Client: The target is the [ribosomal protein bS18]-alanine N-acetyltransferase from Gammaproteobacteria, with this sequence: MSVERLSHEALDRVLALEAESSPYCWSRADWQSSLKSDDCFELLNEGQTMAVVAFSVVFDEANLLNIAVPVQAQRRGYARQLLQYCLNHYANNGIKHCFLEVRRSNAAAIALYEKLGFSVIGERKNYYPVTGGREDALVYICRLQQGESEDA

The starting design is an 85-residue minibinder: MLKMSPRTKEVLKKSPEARYIFSALVRGVRGGNLSKEELLKIIDDELSGRESEEIGKDDRRFKEKDPKGFRELFEILREELKKQQ

How does it sit on the target?

Consultant: All structures and outcomes here are computed rather than measured, with each effect inferred by comparing predicted interfaces. The binder's second helix lies against the target's strands. Binder Met4 and Phe22 rest on target Val58, while binder Leu12, Lys13 and Arg19 gather around target Phe59. Binder Tyr20 meets target Phe99, and binder Ser23 hydrogen-bonds to target Glu61 and Asn63.

Binder Arg27, Arg30, Glu38 and Asp59 form salt bridges with target Glu101, Asp38, Arg134 and Arg124, respectively. Binder Gly28 and Asn33 reach the target loop carrying Tyr127.

Client: Besides its salt bridge, binder Arg30 in helix 2 has a backbone hydrogen bond with target Trp26 and lies against Leu65. Explain briefly how p.Arg30Ile changes binding.

Consultant: It is predicted to erode binding severely. The mutant has no reliable placement on the target. Isoleucine is short, branched and uncharged, so the lost pairing with target Asp38 is a likely cause.

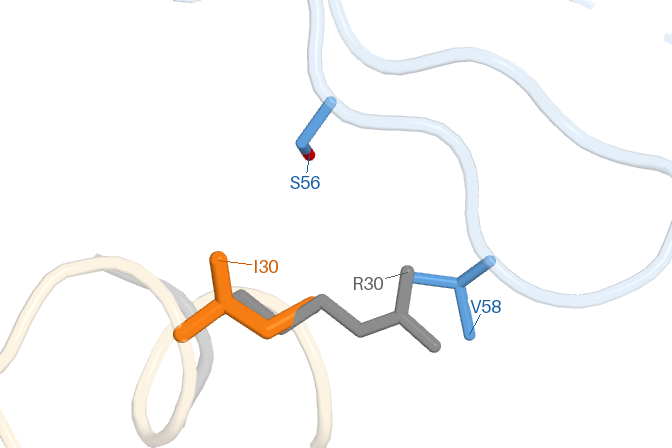
The p.Arg30Ile site near target Ser56 and Val58, with the old binder overlaid on the new pose, the old side chain gray, the new one orange and target residues blue. Only one of the repeated predictions is pictured each time, with dashes for its possible hydrogen bonds; the text follows the consensus of the predictions, so the two can differ.

Client: Binder Arg27, also in helix 2, pairs with target Glu101, hydrogen-bonds to Asn63 and touches Leu65 and Phe99, though it sits near the target's like-charged Arg124. What's the verdict on p.Arg27His?

Consultant: Unfavorable, with much weaker predicted binding. The docking becomes uncertain. Histidine is shorter and mostly neutral, so it probably cannot replace arginine's reach and charge.

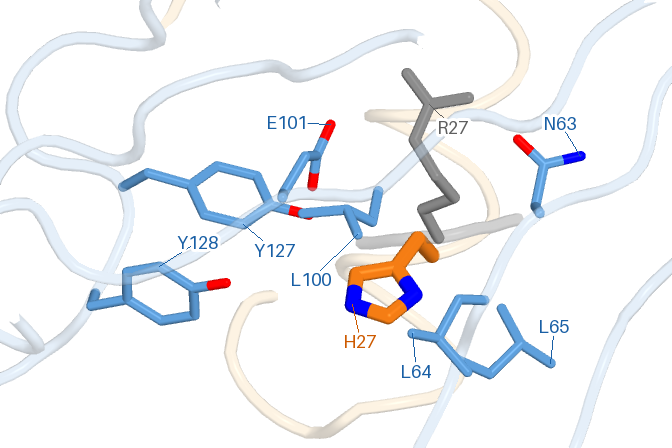
The p.Arg27His site among target Asn63, Leu65, Glu101 and Tyr127.

Client: Binder Gly32, at the end of helix 2, has no lasting contact with the target. Good or bad for binding: p.Gly32Leu?

Consultant: Bad, by prediction, and no dependable arrangement emerges. There is no lost glycine contact to explain this. Perhaps the helix end needs glycine's backbone freedom or accommodates bulk poorly.

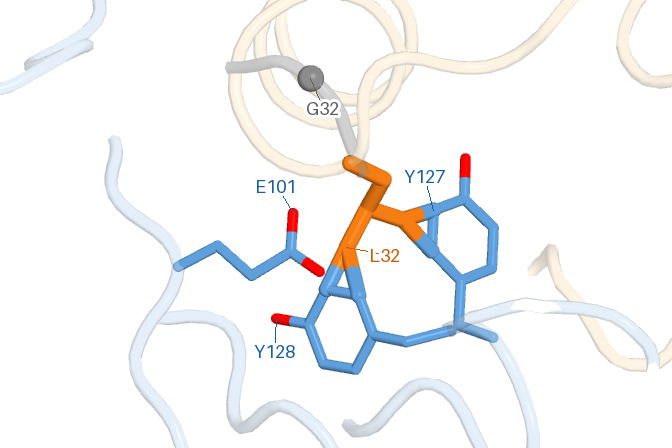
The p.Gly32Leu site with target Glu101, Tyr127 and Tyr128, the old binder overlaid on the new pose.

Client: Binder Lys13, in helix 1, leans on target Phe59. Is the p.Lys13Val mutant an improvement over the running best?

Consultant: No, it's a large predicted step backward, with the binder's position left unclear. Lysine's long hydrocarbon stem can lie along an aromatic ring. Valine may fall short of it, and is also less comfortable in a helix.

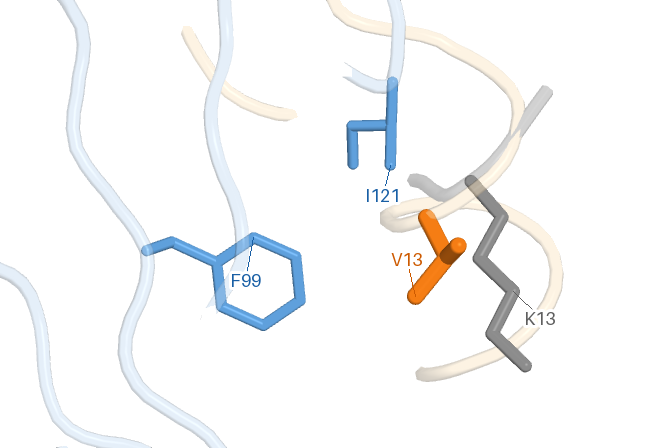
The p.Lys13Val site with target Phe99 and Ile121, the old binder overlaid on the new pose.

Client: Binder Phe22, in helix 2, covers target Val58. Consider p.Phe22Leu. Does it raise, lower or preserve binding?

Consultant: It lowers predicted binding sharply. The modelled complex is too uncertain to show new contacts. Leucine is still hydrophobic, which suggests that the ring's size and shape matter here.

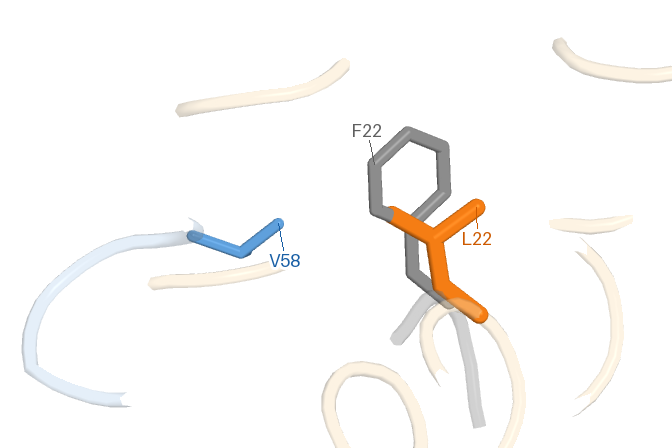
The p.Phe22Leu site beside target Val58.

Client: At that same contact with target Val58, is the p.Phe22Val mutant a stronger or weaker binder than the running best?

Consultant: Weaker, as computed, again without a trustworthy placement. Both aliphatic replacements fall behind, consistent with a preference for the ring. The contacts don't explain why the smaller valine costs less than leucine.

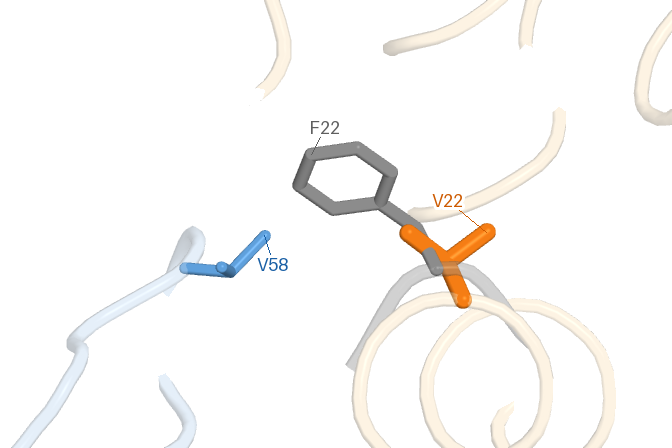
The p.Phe22Val site beside target Val58.

Client: Binder Asp58, in helix 4, only grazes target Ile121 and Gly122. How does p.Asp58Glu change binding?

Consultant: It boosts predicted binding, and this mutant becomes the running best. Binder Glu58 now settles against target Ile121. The extra methylene probably supplies enough reach to firm up a marginal contact while keeping the same charge.

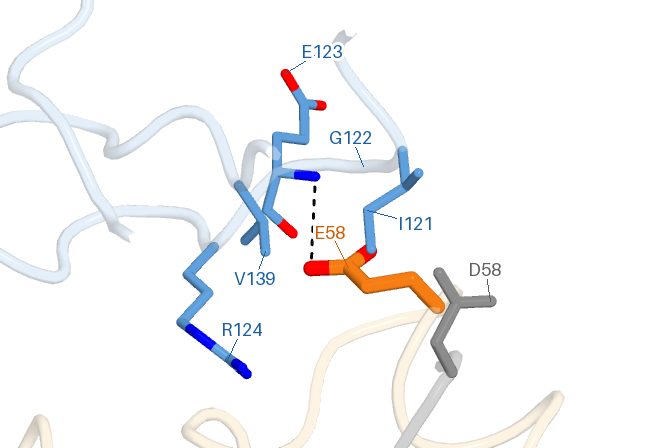
The p.Asp58Glu site with target Ile121, Gly122, Arg124 and Val139.

Client: In that design, binder Asn33, in the loop after helix 2, rests against target Tyr127 and Tyr128. What's the verdict on p.Asn33Gly?

Consultant: Favorable: predicted binding improves greatly, and the substitution is carried forward with p.Asp58Glu. Gly33 itself keeps no persistent target contact, but binder Arg27 gains a backbone hydrogen bond with target Tyr127. A smaller, more flexible residue may let helix 2 fit better against that target loop, making the sacrificed contacts worthwhile.

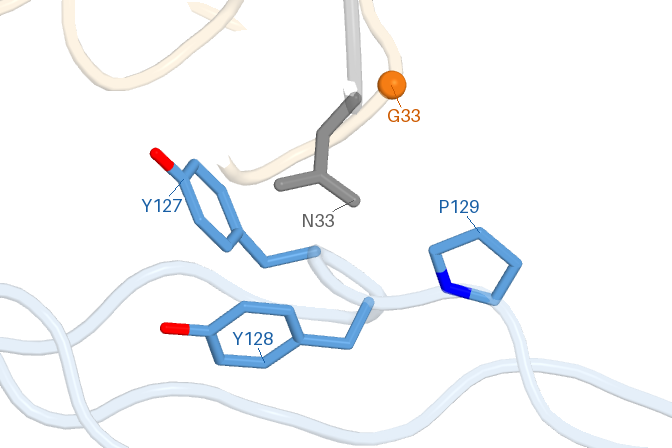
The p.Asn33Gly site with target Tyr127, Tyr128 and Pro129.

Client: Binder Gly28, within helix 2, shares a backbone hydrogen bond with target Tyr127. Is p.Gly28Pro good or bad for binding?

Consultant: Very bad, according to the prediction, which gives no settled binding mode. Proline lacks the amide hydrogen that a helix relies on, and its ring adds bulk. It likely distorts the helix right beside binder Arg27.

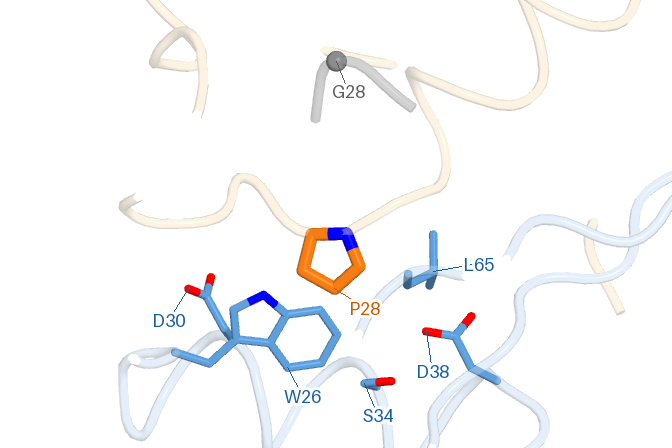
The p.Gly28Pro site with target Trp26, Asp38 and Leu65, the old binder overlaid on the new pose.

Client: In the running best, binder Tyr20 in helix 2 touches target Phe99 and has a backbone hydrogen bond with target Glu61. Is p.Tyr20Phe an improvement?

Consultant: No, predicted binding takes a big step backward. The ring still meets target Phe99, and binder Arg27 picks up a contact with target Leu100, but the bond to Glu61 disappears. Since only the hydroxyl is removed, it probably supplies that bond and helps anchor the helix.

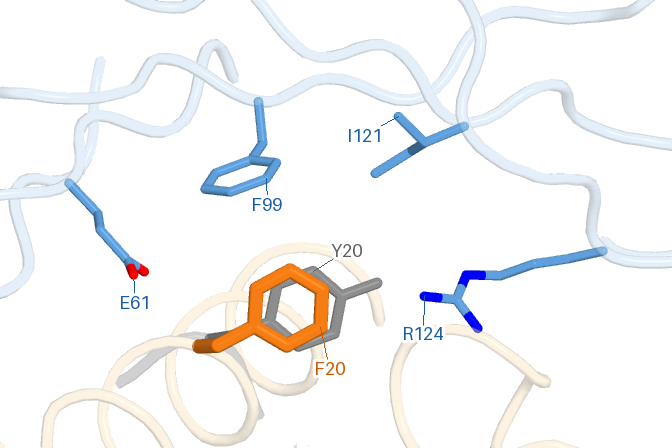
The p.Tyr20Phe site with target Glu61, Phe99, Ile121 and Arg124.

Client: Binder Asp59, in helix 4, forms a salt bridge with target Arg124. Consider p.Asp59Leu. Does it raise, lower or preserve binding?

Consultant: It is expected to lower it greatly, and the binder can no longer be placed with confidence. Leucine has a roughly similar shape but no charge, so losing the partner for target Arg124 is the plausible cause.

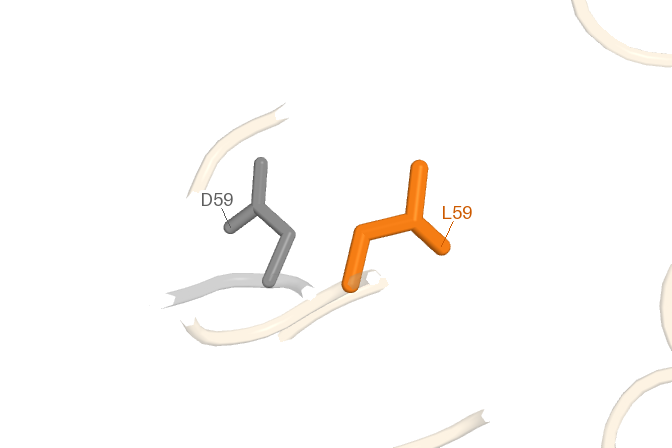
The p.Asp59Leu site, with the old binder overlaid on the new pose and no target residues drawn.

Client: Binder Arg27 now engages target Asn63, Phe99, Glu101 and Tyr127. Is the p.Arg27Trp mutant stronger or weaker than the running best?

Consultant: Far weaker, as modelled, with no convincing fit. Tryptophan offers plenty of surface, but its rigid, neutral ring cannot form a salt bridge with target Glu101 and may crowd the site.

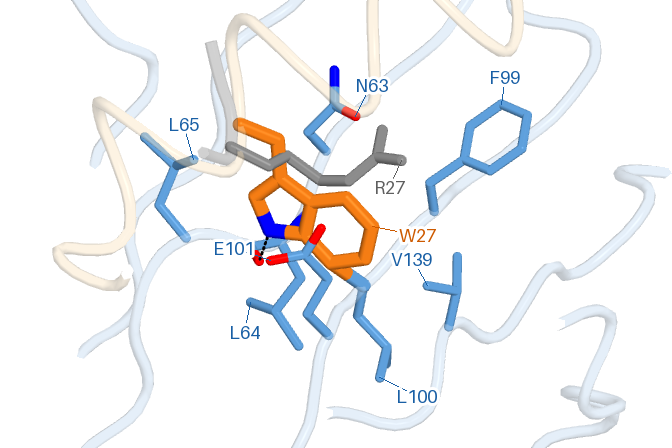
The p.Arg27Trp site among target Asn63, Leu65, Phe99 and Glu101.

Client: Starting from those same arginine contacts, explain how p.Arg27Met changes binding.

Consultant: It erodes predicted binding heavily and leaves the docking unresolved. Methionine is long and flexible, yet fares poorly like histidine and tryptophan. Together they suggest that the site needs arginine's charged, hydrogen-bonding tip, despite the nearby target Arg124.

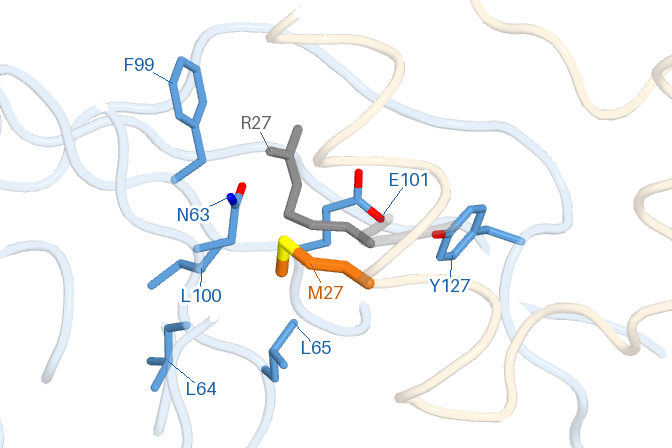
The p.Arg27Met site among target Asn63, Phe99, Glu101 and Tyr127.

Client: Binder Ala24, in helix 2, just brushes target Arg124. What's the verdict on p.Ala24Asp?

Consultant: Unfavorable, with far weaker computed binding and no well-defined complex. Aspartate could in principle pair with that arginine, but target Glu101 is also nearby. Repulsion, or the cost of burying a charge in a tight space, may dominate.

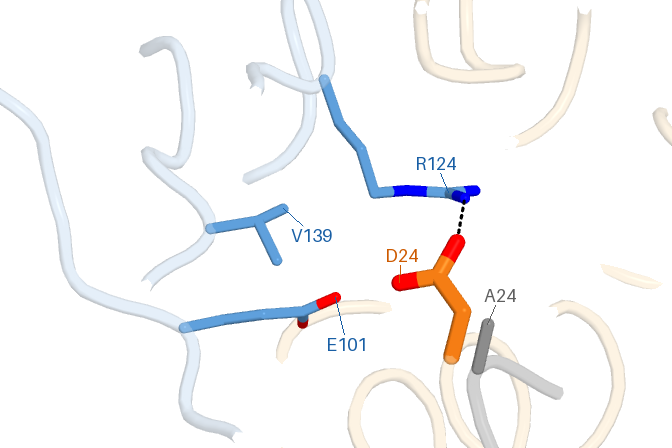
The p.Ala24Asp site with target Glu101, Arg124 and Val139.

Client: Binder Glu54, in a loop, also makes only glancing contact with target Arg124. Good or bad for binding: p.Glu54Phe?

Consultant: Good, by prediction, so it joins p.Asp58Glu and p.Asn33Gly in the running best. Binder Phe54 lies against target Arg124 and Tyr127 and makes a backbone hydrogen bond with that arginine. Binder Glu53 also gains a hydrogen bond to target Asn126. The ring likely suits the flat faces of arginine and tyrosine, drawing the two loops together.

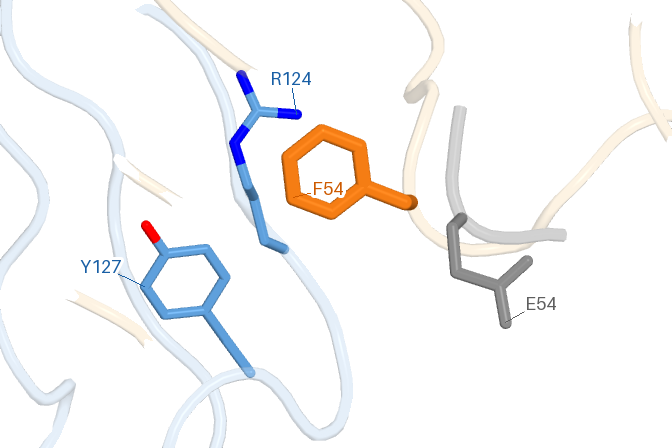
The p.Glu54Phe site with target Arg124 and Tyr127.

Client: Binder Gly32 now skims target Tyr127, Tyr128, Pro129 and Arg134. Is the p.Gly32Trp mutant an improvement over the running best?

Consultant: No, it's a predicted step backward. Trp32 does press against target Tyr127, Tyr128 and Pro129, and binder Gly31 gains a backbone hydrogen bond with target Trp26. However, binder Arg27 loses its backbone bond with target Tyr127. Bulk here may shift helix 2 at a cost greater than the new contacts repay, which would also fit the leucine result.

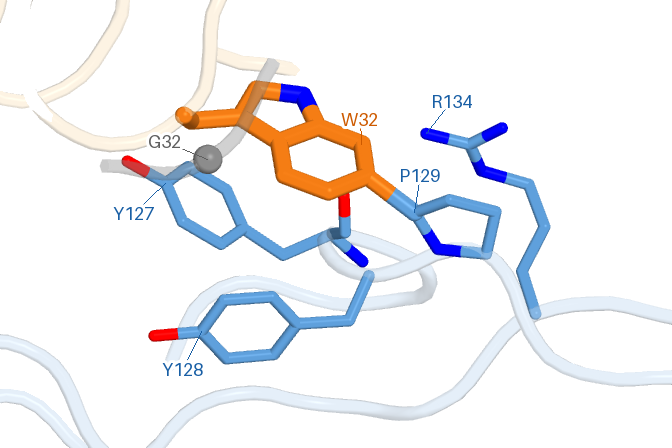
The p.Gly32Trp site with target Tyr127, Tyr128, Pro129 and Arg134.

Client: Which design comes out best overall?

Consultant: The one carrying p.Asn33Gly, p.Glu54Phe and p.Asp58Glu. It has a confidently modelled interface and is predicted to bind far better than the start. Its sequence is: MLKMSPRTKEVLKKSPEARYIFSALVRGVRGGGLSKEELLKIIDDELSGRESEFIGKEDRRFKEKDPKGFRELFEILREELKKQQ

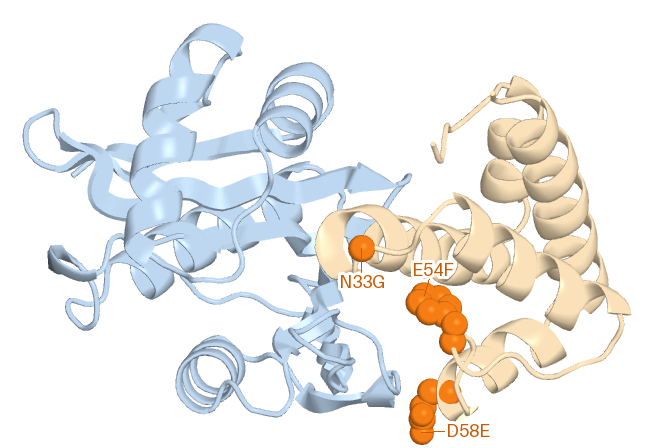
The whole final complex, with the target pale blue, the binder pale orange and the side chains that differ from the start as orange spheres.

Client: So what does this target want from a binder?

Consultant: The predictions favor a central helix with specific polar partners: binder Arg27 for target Glu101 and Asn63, binder Arg30 for target Asp38, and binder Tyr20, hydroxyl intact, for target Glu61. From helix 4, binder Asp59 supplies the negative charge for target Arg124. At the target's hydrophobic Val58 and Phe59, they favor the ring of binder Phe22 and the long side chain of Lys13.

Around that core, they favor glycine at binder position 33, phenylalanine at 54 against target Arg124 and Tyr127, and glutamate at 58 to reach target Ile121. They argue against removing the core salt bridges, and against aspartate at binder position 24, proline at 28 or bulk at 32, even where a larger residue touches more of the target.